# Shaping an antibody interface against a MoaD/ThiS family protein

Target, a MoaD/ThiS family protein: MKLVRMKPGHGDQLLAEGDPEVAEEEQALIDAFRRQLDRGMWAAVPTLDAGRHEAVLVRDFAEVPRDAERVIFFPPAAGG

Starting antibody Fv: VH: QVQLQESGPGLVKPSETLSLTCTVSGFSVSDSILHWVRQAPGKGLEWLGVIEYRGLTYYNTPFTSRLTISVDTSKNQFSLKLSSVTAADTAVYYCARNTYDGISHWGQGTLVTVSS VL: EIVLTQSPDFQSVTPKEKVTITCRASQSVRDYLHWYQQKPDQSPKLLIKHASTLVSGIPSRFSGSGSGTDFTLTINSLEAEDAATYYCQQDYRSPLTFGQGTKLEIK

The predicted pose of the binder on its target:
């Protein structure tokens, strides 16, 4: 599972990577997830419906499917 | 001067597709989070969906099969298409911009009537 | 889906009175609860973000409180211009939802 930050006009930034089935790696993912939300970021999990580019907004790591490949963080404000 | 302006047909026939465009100024759609919200006459606000600046969309559950939100970065616009409309889709449609302050900038709204 | 239920639906109020509007969420939204004012024939206007933070340019007679499931918008010393419909809104979880609205009228 990868936690990435999406930046307007830039490629994605890797924030954390780990296997949520490994306890130490899951805790690192949880901590990275919380740090991004504390910065005011939105967190989204892309759905597997590739034809519509849909995602689900999440506010708790427990809401992220354990088989999710990515969690995407982005600022809810214009990048200026 | 952040501004949003809705445009499109005010009258749409049942079963057809409602198509609206939001033209924005004072900011770029390419780095923005953009909502569509509607309000049936005399009723409350209903969130339709939001698009983020890479094209990921979040739709309200009743609309997942009928609604498409998209951006056109070259025109600094984003749009709404709602298929298979009925009289229940008659509403004022708002486009709006999200900021750290929430949904902070709204267009003036445009009334769309679904009628034969 | 998180349902937001406002109370009351309608209130007739006298200028200079204190007005309290409540919003109850069907599950915790923590502090991801925002308040909007909509005057007749106007677009909604954001008043309060994150339950209690007053948006810049909004009069200090407006305040918000609460967390989790129970939230309150308070107007101290109501003014005639505050006659409007008020909505709570959550962005804790998609789909984003609004309360049904509370209409305030001046007696």
């Amino acid at each position: 599972m990868k936690l990435v930050r999406m930046k307007p006009g830039h490629g994605d930034q890797l924030l954390a990577e780990g296997d949520p089935e490994v306890a130490e790696e899951e805790q690192a993912l949880i901590d990275a997830f919380r740090r991004q939300l504390d910065r005011g970021m939105w967190a989204a999990v892309p759905t597997l419906d590739a034809g519509r580019h849909e995602a689900v907004l999440v506010r708790d790591f427990a809401e992220v499917p354990r088989d999710a490949e990515r969690v995407i963080f982005f600022p809810p404000a214009a990048g200026g | 001067q952040v501004q949003l302006q809705e445009s499109g047909p005010g009258l749409v026939k049942p079963s057809e597709t409602l198509s609206l465009t939001c033209t924005v100024s004072g900011f770029s759609v390419s780095d923005s989070i953009l909502h569509w919200v509607r309000q049936a006459p005399g009723k409350g606000l209903e969130w339709l969906g939001v698009i983020e600046y890479r094209g990921l969309t979040y739709y309200n559950t009743p609309f997942t099969s009928r609604l498409t939100i998209s951006v056109d970065t070259s025109k600094n616009q984003f749009s709404l298409k709602l298929s298979s409309v009925t009289a229940a889709d008659t509403a004022v449609y708002y486009c709006a911009r999200n900021t750290y302050d929430g949904i902070s900038h709204w267009g003036q709204g445009t009334l769309v009537t679904v009628s034969s | 889906e998180i349902v937001l239920t406002q109370s009351p639906d309608f209130q007739s109020v006298t200028p200079k009175e204190k007005v309290t509007i409540t919003c109850r969420a069907s599950q915790s939204v923590r502090d991801y609860l925002h308040w909007y004012q909509q005057k007749p024939d106007q677009s909604p206007k954001l008043l309060i973000k994150h339950a209690s933070t007053l948006v810049s340019g909004i009069p200090s007679r407006f305040s918000g409180s609460g967390s989790g499931t129970d939230f309150t918008l308070t107007i101290n010393s109501l003014e005639a211009e505050d006659a409007a419909t008020y909505y709570c809104q959550q962005d804790y979880r998609s789909p984003l939802t609004f309360g049904q609205g509370t209409k305030l009228e001046i007696k």

The site centred on a hydrophobic surface formed by target strand residues Trp42, Leu57 and Phe74. Target loops supplied Met6, Asp12, Arg59 and the tail beginning at Pro75, while a helix presented Glu63. Antibody residues are labelled heavy or light and numbered sequentially along each chain. All structures and binding effects described here were computed, not measured.

## CDR-H2 and its neighbouring loops

The first mutant changed heavy tyrosine 53 to proline, and it underperformed the starting baseline in silico. From CDR-H2, the tyrosine had rested against target Met6, Pro8, Phe74 and Pro75. Proline has less reach and restricts the backbone, either of which might have hurt, but the mutant could not be placed reliably on the target.

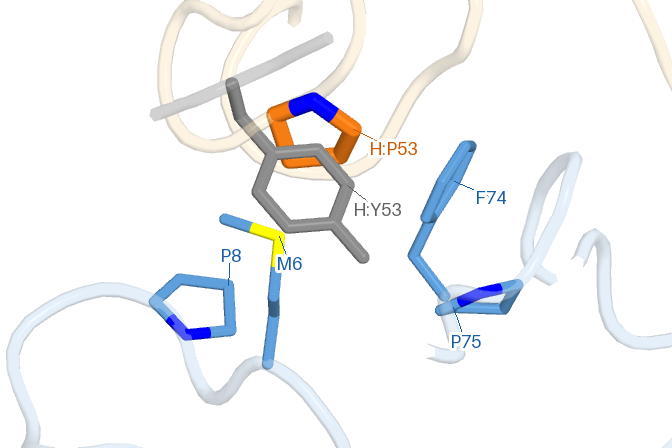
Heavy tyrosine 53 to proline, with the old side chain in gray, the new one in orange, and target Met6, Pro8, Phe74 and Pro75 in blue. Dashes in these pictures mark polar contacts in a single prediction; the text counts only contacts that most of the models share.

The next mutant combined heavy isoleucine 33 to leucine, heavy tyrosine 53 to phenylalanine, heavy asparagine 98 to serine and light arginine 93 to lysine. It was predicted to weaken binding greatly. In the baseline, heavy Ile33 touched target Trp42, Phe74 and Pro76, heavy Asn98 hydrogen-bonded to the backbone of target Pro76, and light Arg93 formed a salt bridge with target Glu63. Even conservative substitutions alter shape and reach, and their costs may have accumulated. No dependable pose emerged to show how.

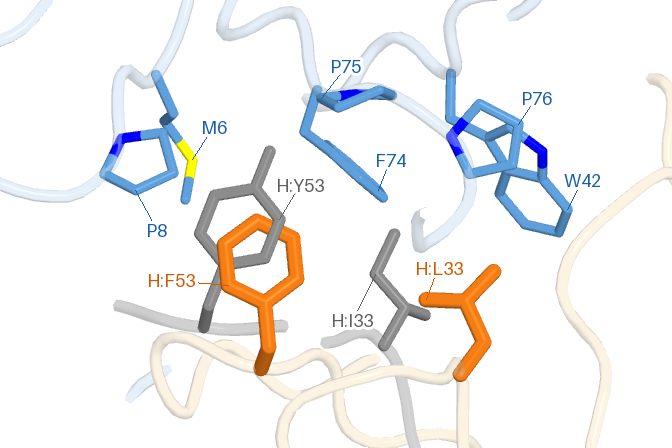
Heavy tyrosine 53 to phenylalanine and isoleucine 33 to leucine, near target Met6, Trp42, Phe74 and Pro76.

Heavy leucine 56 to tyrosine, heavy tyrosine 59 to phenylalanine, heavy threonine 99 to serine and light serine 94 to methionine were together predicted to be harmful. Heavy Leu56 had contacted target His53, heavy Tyr59 had met target Arg52 and Glu54, and heavy Thr99 had only grazed the tail. Light Ser94 had hydrogen-bonded to the backbone of target Leu57, a role that methionine's side chain cannot fill. That was one possible cost, though the new arrangement was uncertain.

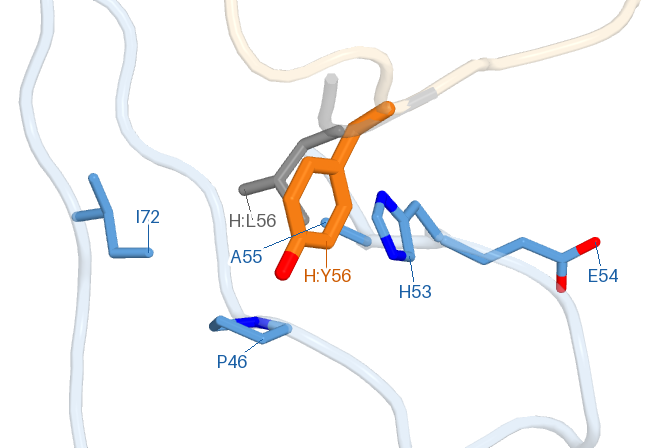
Heavy leucine 56 to tyrosine, beside target Pro46, His53, Glu54, Ala55 and Ile72.

## The heavy chain around target Pro76

In CDR-H3, heavy arginine 97 to tyrosine with heavy tyrosine 100 to aspartate was predicted to weaken binding. The arginine had just brushed target Ala78, whereas the tyrosine had lain against target Gly40, Pro76 and Ala77. A short, charged aspartate seemed a poor match for that uncharged surface, although no trustworthy complex was available to support the idea.

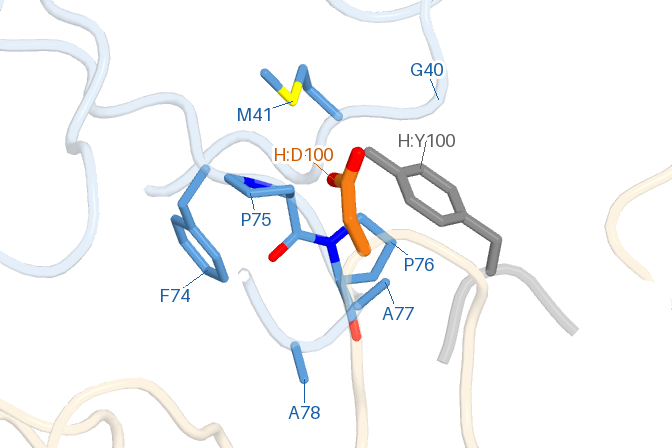
Heavy tyrosine 100 to aspartate in superposed designs, with target Gly40, Pro76 and Ala77.

On its own, heavy isoleucine 33 to phenylalanine underperformed by a wide margin in silico. The CDR-H1 isoleucine had fitted against target Trp42, Phe74 and Pro76, while the mutant found no convincing placement. Since both side chains are hydrophobic, the likely difficulty was the size and shape of the ring.

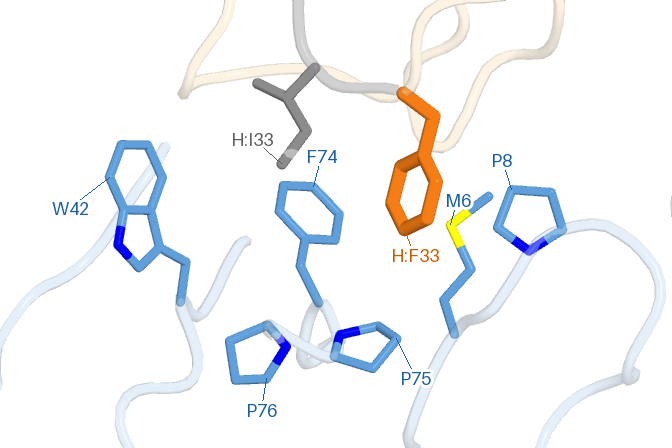
Heavy isoleucine 33 to phenylalanine, among target Trp42, Phe74 and Pro76.

Another mutant carried heavy leucine 56 to phenylalanine, heavy asparagine 98 to proline, heavy tyrosine 100 to leucine and light aspartate 91 to arginine. The set was predicted to be very harmful. Light Asp91 had formed a salt bridge with target Arg59, so an arginine there could have turned attraction into repulsion. Proline also lacks the side-chain amide with which heavy Asn98 had bonded to target Pro76. With the pose unresolved, neither explanation could be singled out.

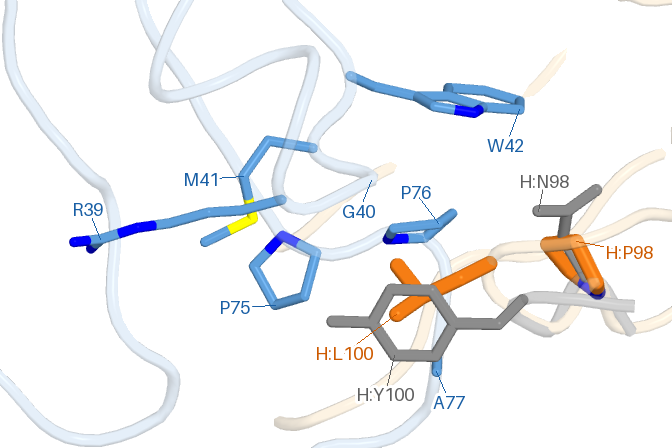
Heavy tyrosine 100 to leucine and asparagine 98 to proline in superposed designs, near target Gly40, Trp42 and Pro76.

Pairing heavy arginine 97 to phenylalanine with heavy tyrosine 100 to leucine was predicted to weaken binding sharply. The new contacts could not be assigned with confidence. Leucine, like aspartate earlier, removed the flat ring lying on target Gly40 and Pro76, which suggested a preference for an aromatic side chain. Both mutants also replaced heavy Arg97, however, so that loss could have contributed.

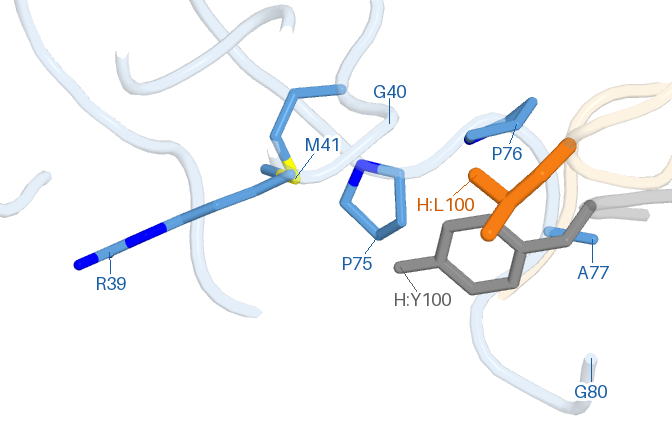
Heavy tyrosine 100 to leucine, with target Gly40, Met41, Pro76 and Ala77.

## The light chain at target Leu57 and Arg59

Light tyrosine 32 to phenylalanine underperformed in silico, leaving the starting antibody as the baseline. This CDR-L1 tyrosine had leaned on target Arg59, and the substitution removed only its hydroxyl. A polar group may have suited the charged neighbour, but the old contacts did not explain the result and the new pose was unreliable.

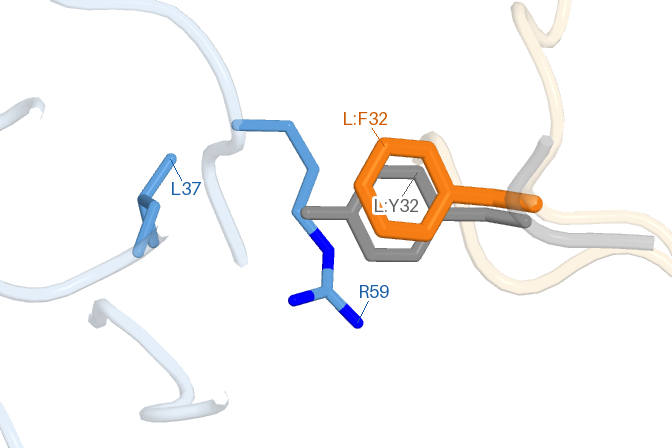
Light tyrosine 32 to phenylalanine in superposed designs, beside target Leu37 and Arg59.

Light leucine 96 to phenylalanine was predicted to strengthen binding, and this mutant became the baseline. The CDR-L3 leucine had scarcely reached target Leu57, whereas the ring pressed against both Leu57 and Trp42, apparently filling spare room over the hydrophobic surface. Nearby, light Ser94 gained a backbone hydrogen bond with target Leu57, and light Arg93 met target Val56. The improvement came even though heavy Thr57 lost its hydrogen bonds to target Arg52, His53 and Ala55.

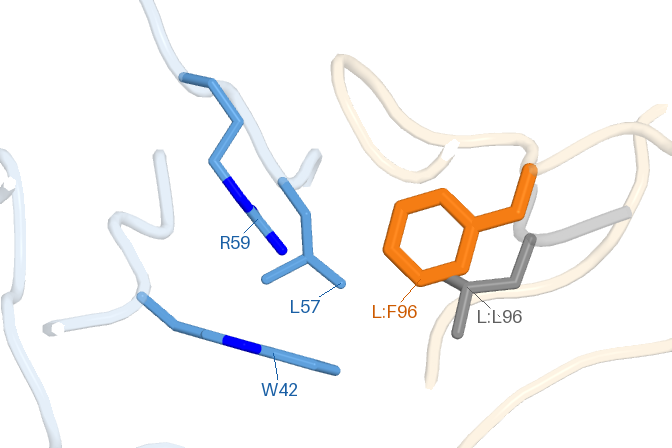
Light leucine 96 to phenylalanine, with target Trp42, Leu57 and Arg59.

## CDR-H2 and the CDR3 loops

Heavy tyrosine 53 to proline, now tested alongside light Phe96, was predicted to be harmful. The baseline tyrosine touched target Met6, Phe74 and Pro75 and hydrogen-bonded to the Pro75 backbone. Proline kept only the Met6 contact, and heavy Tyr58 and light Arg93 both drew away from target Val56. The reduced coverage probably accounted for the setback.

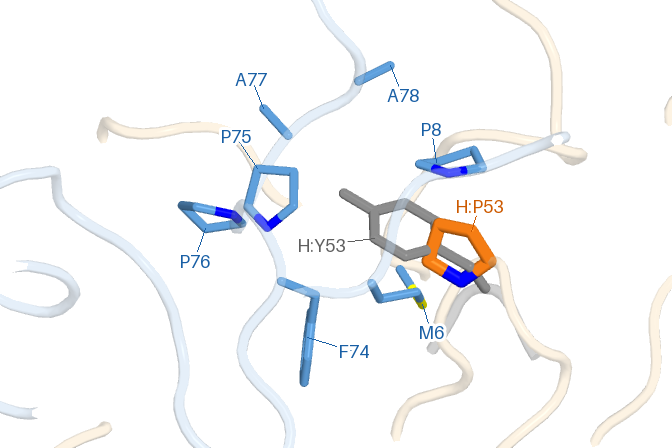
Heavy tyrosine 53 to proline, near target Met6, Phe74 and Pro75.

A mutant combining heavy arginine 54 to tyrosine with light phenylalanine 96 to leucine underperformed severely in silico. The arginine had contacted target Met6 and, in the starting complex, paired with target Asp12. The mutant gave up that positive charge along with the light-chain ring on target Trp42 and Leu57, and it had no well-defined pose. Undoing the earlier gain plausibly contributed, but the effects were not separated.

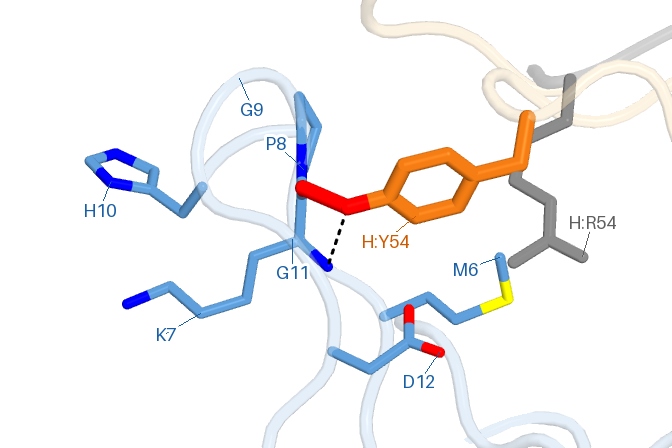
Heavy arginine 54 to tyrosine, beside the target segment from Met6 to Asp12.

Heavy tyrosine 53 to lysine with heavy threonine 99 to glutamine was predicted to be harmless but no real help, so the baseline stood. Of the tyrosine's partners, lysine retained only target Pro75, without the hydrogen bond, and glutamine made no consistent contact. Elsewhere, heavy Ile33 exchanged target Pro76 for Met41, light Asp91 gained packing and a hydrogen bond with target Trp42, and heavy-chain contacts with target Val56 and Ala78 were lost. These shifts may have roughly cancelled.

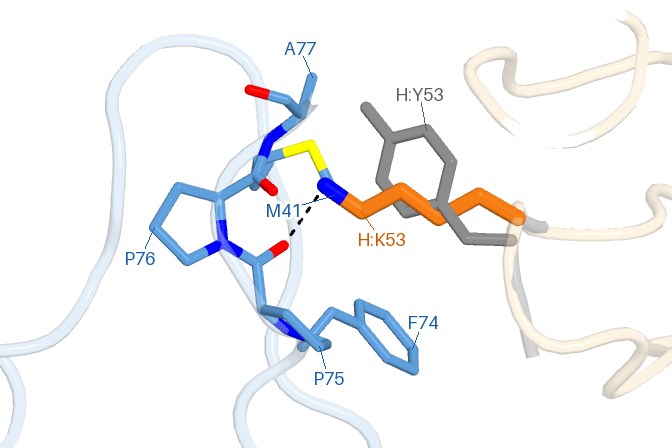
Heavy tyrosine 53 to lysine in superposed designs, with target Met41, Phe74, Pro75 and Pro76.

Heavy valine 50 to lysine, heavy tyrosine 58 to phenylalanine, light tyrosine 92 to phenylalanine and light serine 94 to isoleucine were jointly predicted to weaken binding greatly. Heavy Tyr58 had covered target Ala44 and Ala55 through Leu57. The light-chain substitutions removed hydroxyls that had bonded to target Asp60 and the Leu57 backbone, while heavy Lys50 introduced a charge where valine had skimmed hydrophobic Leu57. Lost bonds and a buried charge were both plausible causes, but the complex was too uncertain to tell.

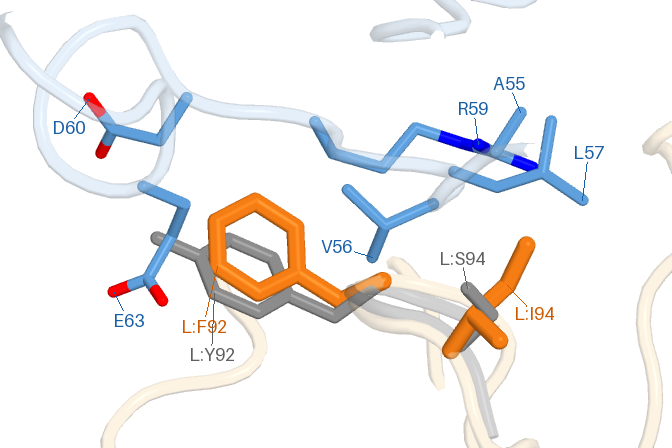
Light tyrosine 92 to phenylalanine and serine 94 to isoleucine in superposed designs, near target Leu57, Arg59, Asp60 and Glu63.

## The hydrophobic surface and its rim

Heavy glutamate 52 to leucine with heavy tyrosine 100 to tryptophan outperformed the baseline in silico, and both substitutions were carried forward. Glutamate had touched only target Phe74, whereas leucine also reached Trp42 and Leu57, replacing a charge with nonpolar packing. Tryptophan kept target Gly40 and Pro76, added Met41, Pro75 and Gly80, and hydrogen-bonded to the Ala77 backbone. Heavy Leu56 and Thr57 also engaged target Ala55, while heavy Tyr58 lost much of its packing. Either substitution, or both, could have supplied the benefit.

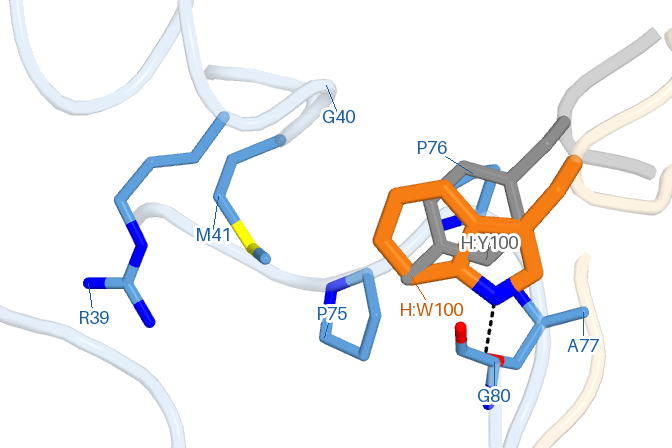
Heavy tyrosine 100 to tryptophan, among target Gly40, Met41, Pro75, Pro76, Ala77 and Gly80.

The next mutant joined heavy leucine 52 to isoleucine, heavy tyrosine 53 to proline, heavy arginine 54 to lysine and light serine 94 to threonine. It was predicted to be helpful and became the baseline. Heavy Ile52 held target Leu57 and Phe74 but released Trp42, and heavy Lys54 preserved the Met6 contact and the salt bridge with target Asp12. Light Thr94 kept serine's interactions with target Leu57 and added a bond between the backbones. Heavy Thr57 gained hydrogen bonds with target Glu54, and heavy Val2 reached target Gly79, although some other packing on the tail disappeared.

Heavy Pro53 lost target Pro75 but touched both Met6 and Phe74. Because proline had underperformed twice alone, its new neighbours may have accommodated it, or other gains may have outweighed its cost.

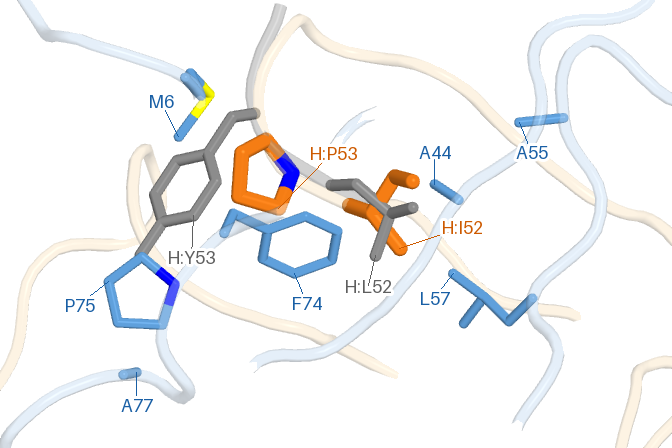
Heavy tyrosine 53 to proline and leucine 52 to isoleucine, with target Met6, Leu57, Phe74 and Pro75.

Heavy isoleucine 52 to leucine with heavy leucine 56 to phenylalanine was predicted to leave binding about unchanged and was not adopted. Either side chain at heavy position 52 contacted target Leu57 and Phe74. The new ring kept target Ala55, left Glu54 and reached Pro46, His53 and Ile72. Meanwhile, heavy Thr57 traded its bonds with target Glu54 for a backbone bond with His53, and light Arg30 bonded to the target Arg59 backbone. Broader packing may simply have offset the lost polar contacts.

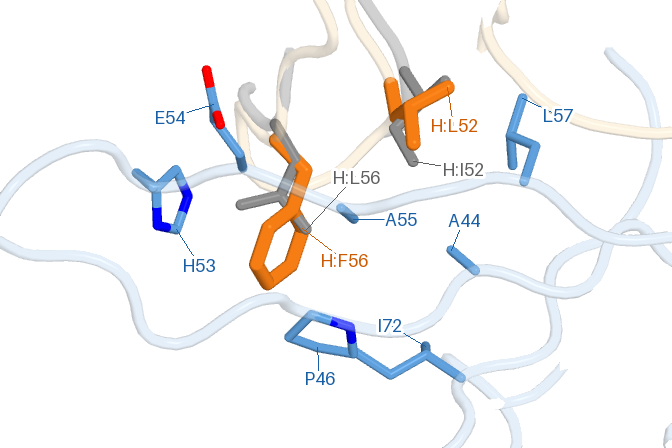
Heavy leucine 56 to phenylalanine and isoleucine 52 to leucine, near target Pro46, His53, Ala55, Leu57 and Ile72.

## The whole interface

The best design overall carried heavy Ile52, Pro53, Lys54 and Trp100 with light Thr94 and Phe96. It far outperformed the starting antibody in silico, although its interface was predicted with only moderate confidence.

Final antibody Fv: VH: QVQLQESGPGLVKPSETLSLTCTVSGFSVSDSILHWVRQAPGKGLEWLGVIIPKGLTYYNTPFTSRLTISVDTSKNQFSLKLSSVTAADTAVYYCARNTWDGISHWGQGTLVTVSS VL: EIVLTQSPDFQSVTPKEKVTITCRASQSVRDYLHWYQQKPDQSPKLLIKHASTLVSGIPSRFSGSGSGTDFTLTINSLEAEDAATYYCQQDYRTPFTFGQGTKLEIK

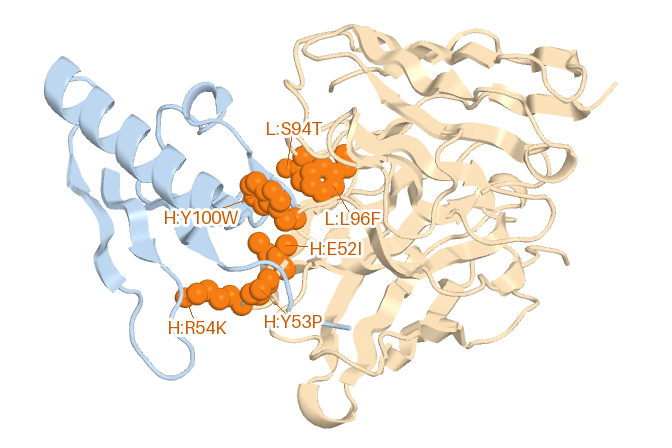
The final complex, with the target in pale blue, the antibody in pale orange, and side chains that differ from the start as orange spheres.

The predictions favored closely fitted nonpolar coverage of target Trp42, Leu57 and Phe74, supplied by heavy Ile33, leucine or isoleucine at heavy position 52, and light Phe96. Only that phenylalanine was helpful as a lone substitution. A large aromatic at heavy position 100 appeared to suit target Gly40, Met41 and Pro76.

Around this core, the favored designs kept complementary charges: light Asp91 for target Arg59, light Arg93 for target Glu63, and arginine or lysine at heavy position 54 for target Asp12. They also kept light Tyr92 by target Asp60 and a small hydroxyl-bearing residue at light position 94 for the target Leu57 backbone.

The predictions disfavored phenylalanine at heavy position 33 or light position 32, and proline introduced alone at heavy position 53. Less directly, the combined mutants argued against reversing the charge of light Asp91, placing lysine at heavy position 50, or removing the aromatic ring at heavy position 100.